# Mutating a minibinder against a bleomycin resistance protein

The target is a bleomycin resistance protein from Balneolaceae.

Target sequence: MISFKMAGPVLASLNILDSVQFYEDKLGFRRTFCDEGYGIVVRNGIPIHFWHCDDKIFPENTSCYIYLNKGVDELFEEYEPHGVIHPNSTLEDHPWGMREFAILDNFGNLIRFGQNL

Starting binder sequence: SIEEEVRRLKALLPRVIEKLAGEYTTEEAANLPSDEFVQIIANAFRETDPNVEVMTFSARGYYFAMWAFKGTDAIEATSVNQVRELIKEYHAQ

This is the structural model for those sequences.
């Protein structure tokens, strides 16, 4: 039988320490690995990875979606004062059955957070 | 709590390093191919605590072991190169 365990999004970073610090300070993640070439942060069982790149086109065109079992409103309330909410995004219900919002990180990676209605 | 889960997971690494330092010199650990050594590291975690799950992967020239206890949210990771450095530090004390 097939049984998936989890997914670990891999995002792009112009500076690994800056990405790791941003996720710790603004997004409530905890670092578990950080050097000049690679970073790993974890929150609530979800690992996010960073690879080092030299061109902002990579983080500015990289995205992932994180599904929540619960607490999407609480997460939005946590993130909103940090100024990370995507400028064209708010927390809202969508016709495809998700309550979701989006953030941009310090290098322009997009993360969407969604919870089933 | 997540803080207790993280402390329990982090505490495994020093125990794994002690075990590996007893089996490998600094030079041996430095010279083992990373794709072989990452599996040796993963097995050392499993031998140290049977309740841990360990996954290995390779990315961007790194080799990693990630470990977590079943049914918990905390995850910890180390690279082969970090383990080599910790073994070297253990032997230099």
């Amino acid at each position: 039988m097939i049984s998936f365990k989890m997914a670990g999004p891999v995002l792009a970073s112009l500076n690994i320490l800056d990405s790791v610090q941003f996720y710790e300070d603004k997004l409530g993640f905890r670092r578990t690995f950080c050097d000049e070439g690679y970073g790993i942060v974890v929150r609530n069982g979800i690992p996010i990875h960073f690879w080092h790149c030299d061109d902002k086109i990579f983080p500015e065109n990289t995205s992932c979606y994180i599904y929540l079992n619960k607490g999407v409103d609480e997460l939005f309330e946590e993130y909103e004062p940090h100024g990370v909410i995507h400028p064209n995004s708010t927390l809202e219900d969508h016709p495809w059955g998700m309550r979701e919002f989006a953030i941009l990180d310090n290098f322009g990676n997009l993360i969407r957070f969604g919870q089933n209605l | 709590s997540i803080e207790e889960e993280v402390r329990r997971l982090k505490a495994l690494l020093p125990r794994v390093i002690e075990k590996l330092a007893g089996e490998y010199t600094t030079e041996e650990a430095a010279n083992l191919p990373s794709d072989e050594f990452v599996q040796i590291i993963a097995n050392a975690f499993r031998e140290t605590d049977p309740n841990v799950e360990v996954m290995t992967f390779s990315a961007r020239g790194y080799y990693f072991a990630m470990w977590a206890f079943k049914g918990t949210d905390a995850i910890e990771a180390t690279s082969v190169n970090q383990v080599r450095e910790l073994i070297k530090e253990y032997h230099a004390q």

Every structure and binding outcome here is computed, and none comes from experiment.

Design 1. The M55→I variant, set against the starting design, is predicted to be an equivalent binder. M55, on the binder's first strand, rests against target K5 and M6, whereas the shorter, branched isoleucine keeps no steady contact. That packing therefore seems to contribute little. The starting design remains the current lead.

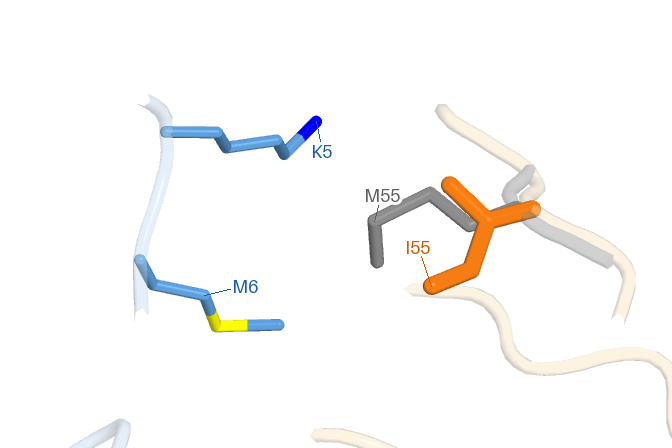
M55→I beside target K5 and M6, with the old side chain gray, the new one orange and target residues blue. Dashes in these pictures mark polar contacts in a single prediction; the text goes by what most predictions agree on, which may be fewer bonds.

Design 2. For the binder carrying I2→T/D73→P, predicted association is on par with the current lead. Threonine loses the glancing contact that I2, in the first helix, makes with target R30. In a binder loop, proline gives up the hydrogen bond from D73 to target N44, but still lies against N44 and keeps the backbone hydrogen bond with target G45. The bond to N44 appears dispensable. Neither mutation is kept.

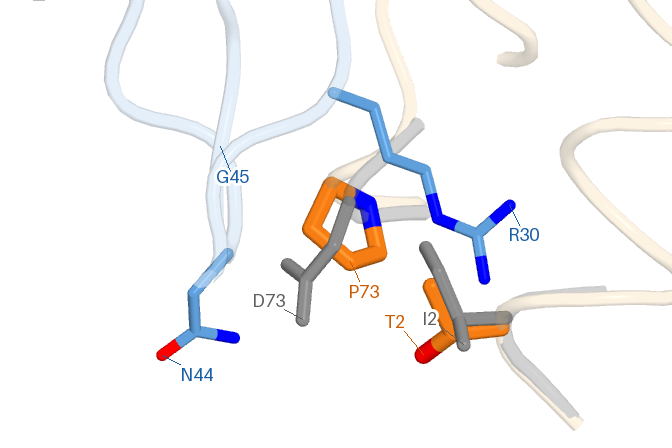
I2→T/D73→P with target R30, N44 and G45.

Design 3. In this binder, Y62→G/A77→N reduces predicted binding. Y62, on the second strand, touches target F33, D35, G37 and Y38, and hydrogen bonds to D35 and the G37 backbone. A77, on the third strand, bonds through its backbone to target T32. The variant cannot be placed reliably on the target. Removing the tyrosine side chain is a plausible cause, though asparagine may contribute. Both mutations are dropped.

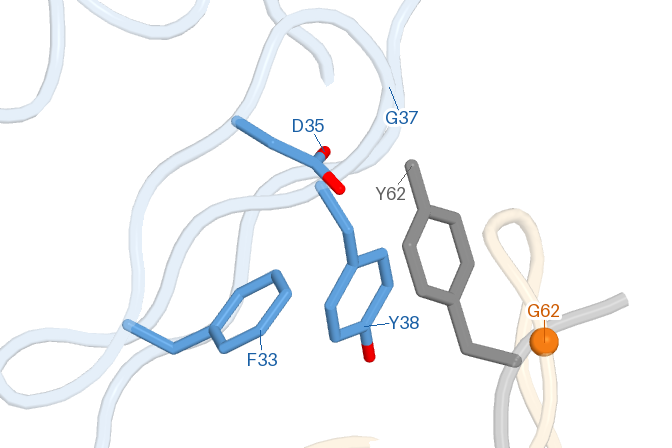
Y62→G with target F33, D35, G37 and Y38.

Design 4. The F57→V/E76→R variant is predicted to be a far weaker binder than the current lead, and is discarded. In the lead, F57 on the first strand lies against target H49, and E76 on the third hydrogen bonds to target T32. The new contacts are uncertain. Valine may be too short to replace the ring, and arginine reverses a charge near target R30, so either could be responsible.

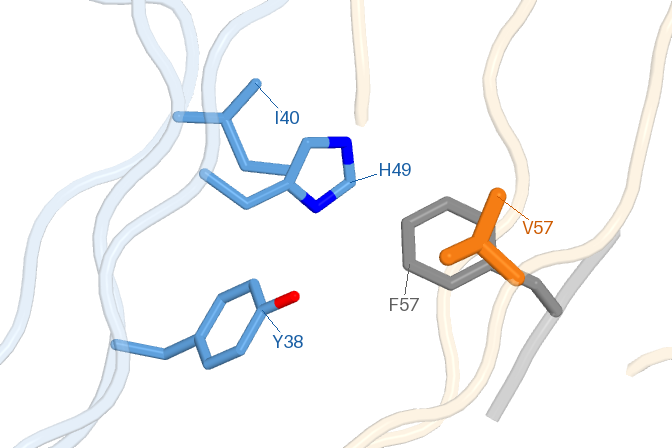
F57→V with target Y38, I40 and H49.

Design 5. With A59→F/A77→Q, modelled association is strongly disfavored relative to the current lead. Two small residues grow at once: A59, which meets target Y38 from the first strand, and A77 beside target T32. No dependable bound arrangement emerges. Phenylalanine might crowd Y38, but its effect cannot be separated from that of glutamine. The lead is unchanged.

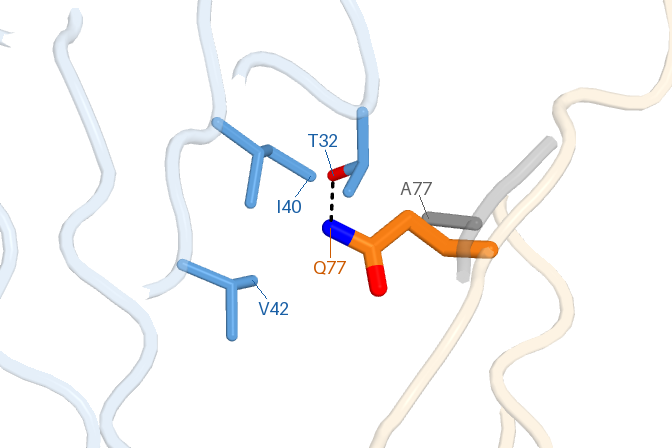
A77→Q with target T32, I40 and V42.

Design 6. Y62→N/A77→D sharply reduces predicted binding, leaving the binder's position on the target unresolved. Asparagine can form hydrogen bonds, but lacks the ring that Y62 sets against target F33 and Y38. Aspartate brings a charge close to target T32 and the nonpolar I40. Either could cost the interface, and neither is kept.

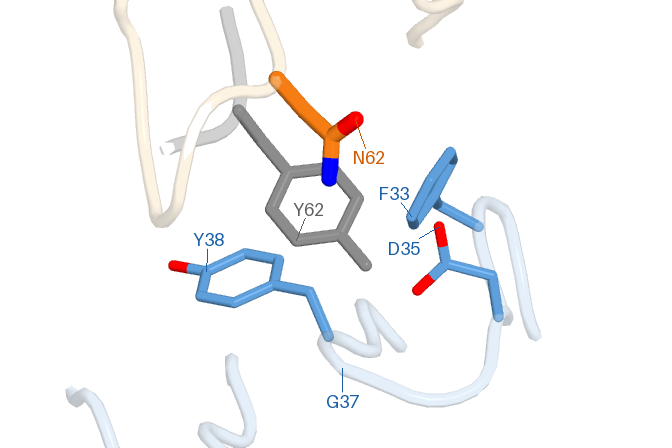
Y62→N with target F33, D35, G37 and Y38.

Design 7. The A77→H variant, set against the current lead, is predicted to be a stronger binder. Alanine offers only a backbone hydrogen bond to target T32, while histidine both hydrogen bonds to T32 and packs against T32 and I40. Elsewhere, binder M55 loses touch with target M6, as do binder M66 and I75 with target P47. A ring that combines polar atoms with a flat packing surface apparently outweighs those losses. This design becomes the current lead.

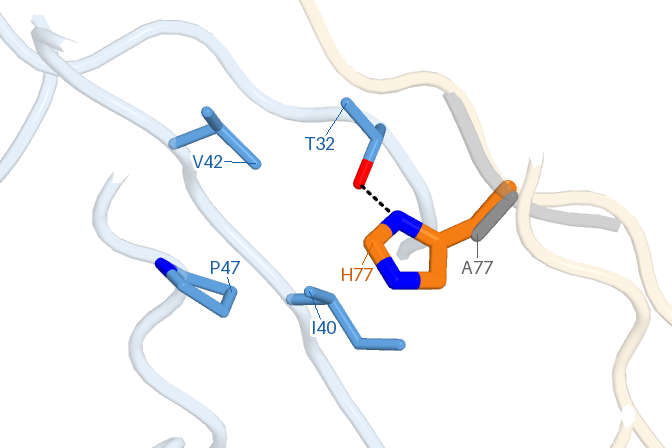
A77→H with target T32, I40, V42 and P47.

Design 8. For the binder carrying E53→D/F64→L, predicted association is strongly disfavored. In the current lead, E53 on the first strand forms a salt bridge with target K5, and F64 on the second contacts target F33, Y38 and I40. Both mutations shrink a side chain while preserving its acidic or hydrophobic character. With no trustworthy model of the complex, the contacts do not explain so large a loss. The lead stands.

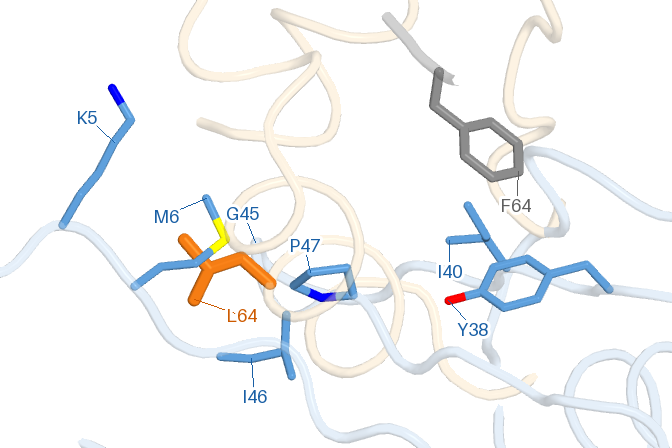
F64→L, with the variant laid onto the earlier design's pose, and target residues including K5, Y38, I40 and P47.

Design 9. In this binder, R60→Q/F64→Y greatly reduces predicted binding. R60 reaches from a loop to lie against target Y38 and W51, and glutamine is shorter and uncharged. Tyrosine adds a hydroxyl where F64 meets target F33, Y38 and I40. Lost packing or an awkwardly buried polar group could each matter, but the variant's placement is too uncertain to tell. Both are dropped.

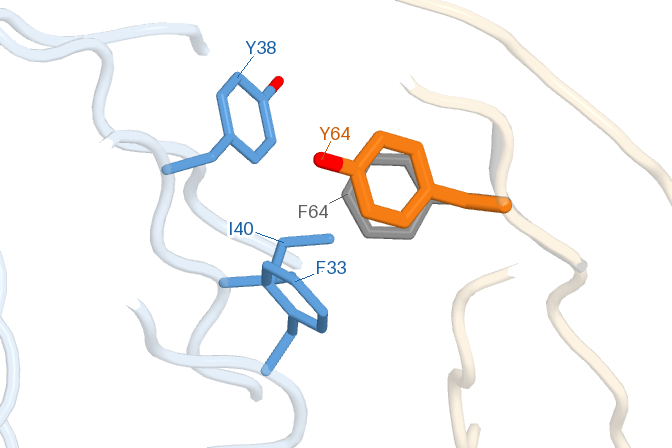
F64→Y laid onto the earlier design's pose, with target F33, Y38 and I40.

Design 10. The A59→L/H77→A variant is predicted to be a weaker binder than the current lead. Leucine still touches target Y38, but neighboring binder R60 no longer does. Alanine gives up the histidine's packing on target T32 and I40, and binder I75 loses a backbone hydrogen bond to target R30. The contacts lost in design 7 return without making up the difference. This fits a benefit from histidine, although leucine may also hurt. The lead keeps A59 and H77.

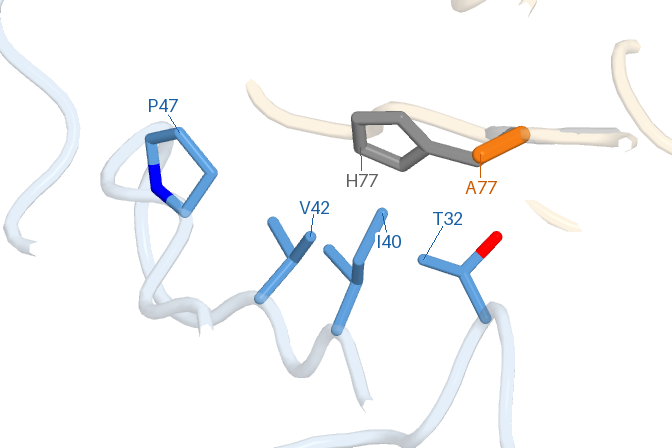
H77→A with target T32, I40, V42 and P47.

Design 11. With F57→L/H77→Q, computed association is strongly disfavored relative to the current lead. Two rings disappear, one facing target H49 and the other target T32 and I40, and no reliable complex is found. Keeping one site hydrophobic and the other polar is not enough here, which suggests that shape matters at one or both. Neither mutation is carried forward.

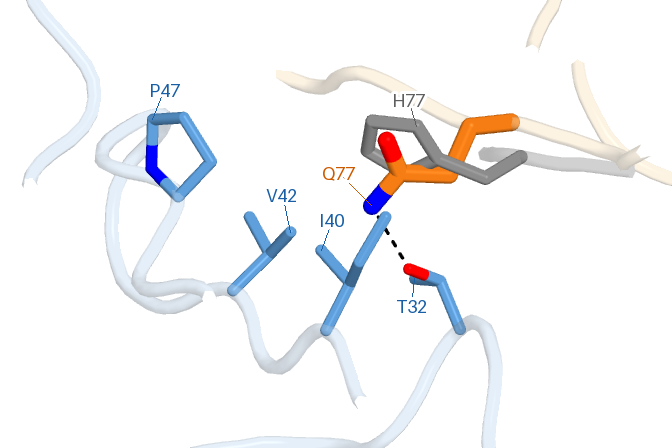
H77→Q with target T32, I40, V42 and P47.

Design 12. In this binder, E53→D/K70→P boosts predicted binding. Aspartate preserves the salt bridge with target K5, and loop position 70 has no steady target contact before or after. The contacts thus leave the gain unexplained. Proline may stiffen the loop, but neither mutation is tested alone. Both enter the current lead, joining H77.

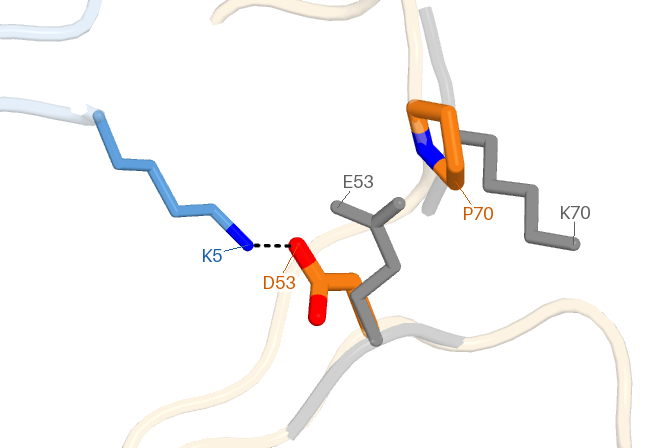
E53→D/K70→P with target K5.

Design 13. The D53→E/D73→E variant, set against the current lead, is predicted to be an equivalent binder. Either acid at binder position 53 pairs with target K5. E73 retains the hydrogen bond and packing with target N44, but loses the backbone bond with target G45. Both sites seem to tolerate the extra length, hinting that P70 matters more than D53 in design 12. The lead is unchanged.

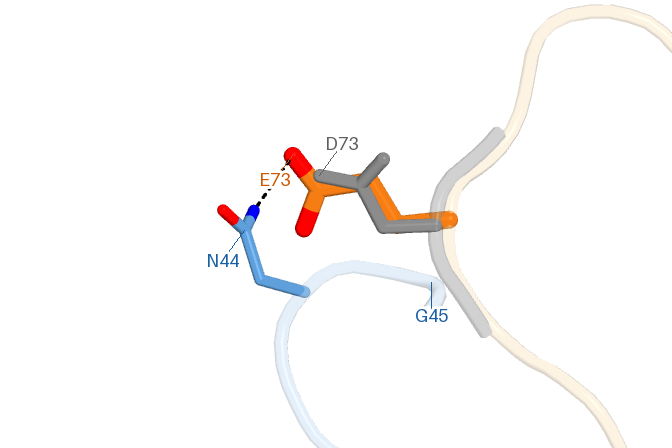
D73→E with target N44 and G45.

Design 14. For the binder carrying D53→S/R60→P, predicted association is strongly disfavored, and the bound geometry is uncertain. Serine cannot form the salt bridge with target K5. Proline lacks arginine's reach toward target Y38 and W51, and also constrains the loop backbone. The loss could arise at either site, and both mutations are discarded.

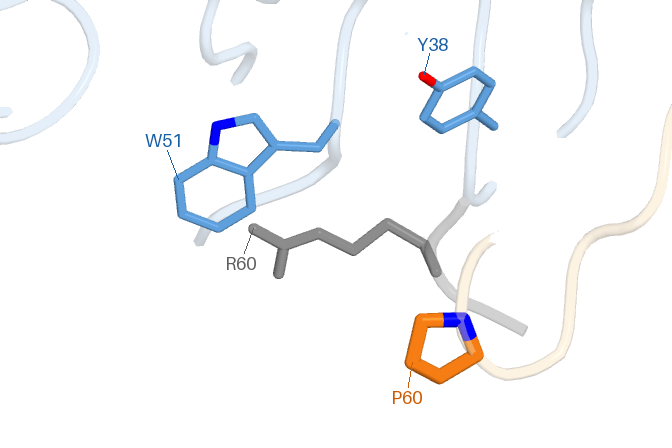
R60→P laid onto the earlier design's pose, with target Y38 and W51.

Design 15. I2→T/F64→L boosts predicted binding and gives the new current lead. Binder position 2 has no steady target contact with either residue. Leucine keeps the contact with target F33 but loses Y38 and I40, while binder I75 regains target P47. A smaller side chain may let the surfaces settle differently, though T2 could contribute. Context evidently matters: this design differs from design 8, which fares so poorly, only by T2 and P70, and neither steadily touches the target.

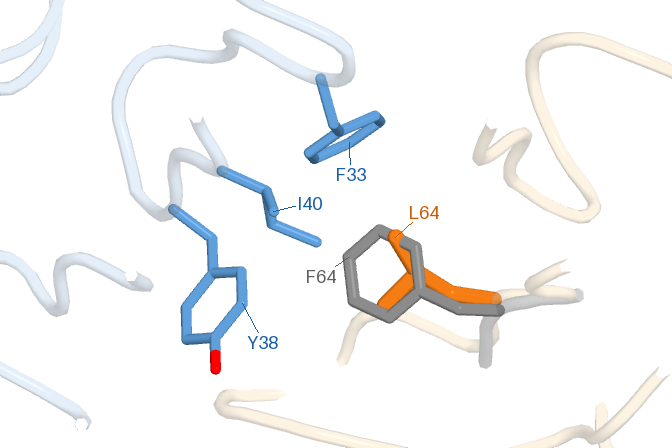
F64→L with target F33, Y38 and I40.

Design 16. The A68→K variant is predicted to bind about as well as the current lead. Neither residue at this second-strand position makes a lasting target contact, which probably explains the tolerance. Binder D73 trades its backbone hydrogen bond with target G45 for simple packing, at no apparent cost. The mutation is not kept.

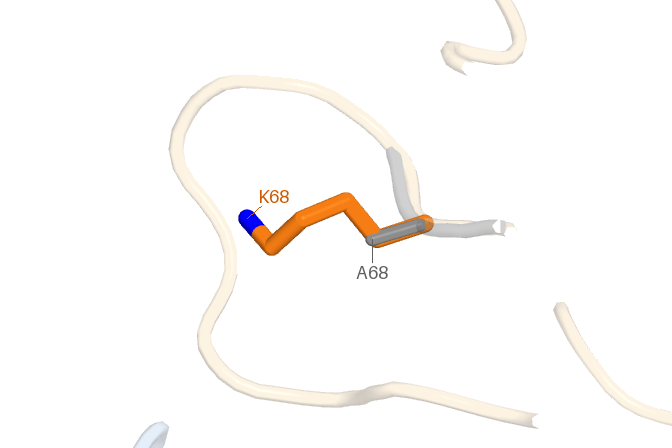
A68→K, with no target residue close enough to be drawn.

Design 17. With R60→K/Y62→A, modelled association is strongly disfavored relative to the current lead. Lysine still lies against target Y38 and W51. Alanine, however, touches only target F33, losing the tyrosine's other packing and its hydrogen bonds to target D35 and G37. Binder Q82 also parts from F33. The contacts point to Y62 as the likelier cause, without clearing lysine. Both are dropped.

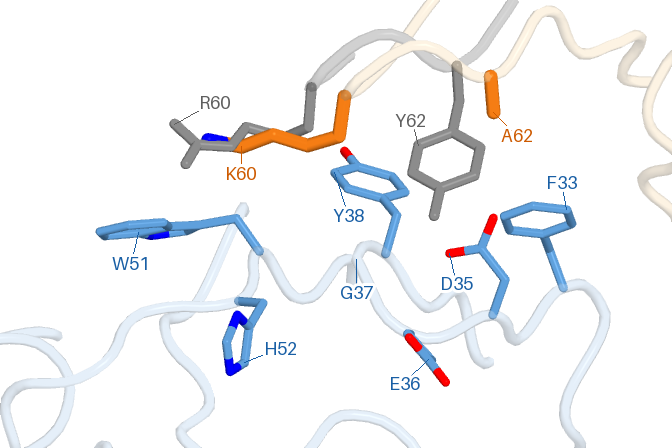
R60→K/Y62→A with target residues including F33, D35, G37, Y38 and W51.

Design 18. In this binder, R60→M greatly reduces predicted binding and is not kept. Methionine is long and flexible, yet no convincing complex results. As the only mutation, it shows that position 60 matters in its own right. Arginine's flat, positively charged end probably suits the aromatic rings of target Y38 and W51 in a way that a neutral chain cannot.

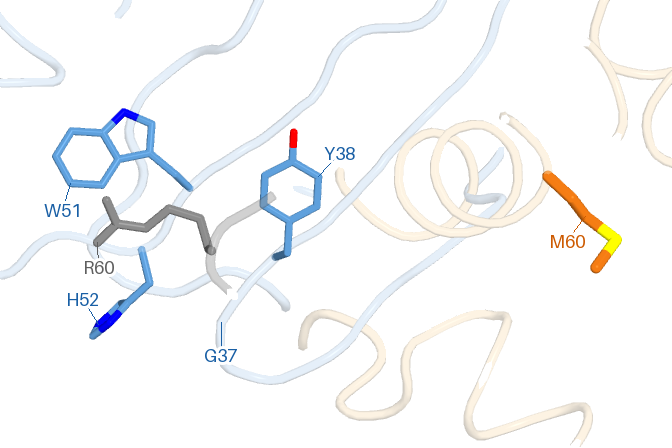
R60→M laid onto the earlier design's pose, with target G37, Y38, W51 and H52.

The best design overall is design 15, which carries I2→T/E53→D/F64→L/K70→P/A77→H. It is predicted to bind far better than the starting design, and its interface is modelled with confidence.

Final binder sequence: STEEEVRRLKALLPRVIEKLAGEYTTEEAANLPSDEFVQIIANAFRETDPNVDVMTFSARGYYLAMWAFPGTDAIEHTSVNQVRELIKEYHAQ

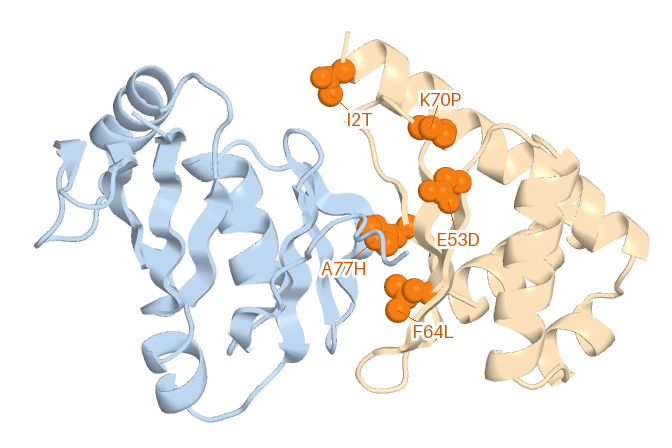
The whole final complex, with the target pale blue, the binder pale orange and side chains that differ from the start as orange spheres.

The predictions favor a binder that covers the target's aromatic residues F33, Y38 and W51. They favor arginine at binder position 60, against Y38 and W51, and tyrosine at 62, which combines ring packing with hydrogen bonds to target D35 and G37. Every design replacing either fares worse, though only R60 is tested alone. Histidine at 77, against target T32 and I40, is the one gain traced to a single mutation.

Paired mutations give less certain support for keeping binder F57 against target H49, a small residue at 59 beside target Y38, and either acid at 53 opposite target K5. Leucine at 64 suits target F33 when T2 and P70 are also present. Binder I75, never mutated, adds hydrophobic packing on target M6, V42 and P47, while positions 55, 68 and 73 tolerate the substitutions tried. The predictions disfavor replacing R60 with a neutral side chain, and disfavor designs that strip the rings from binder positions 57, 62 or 77.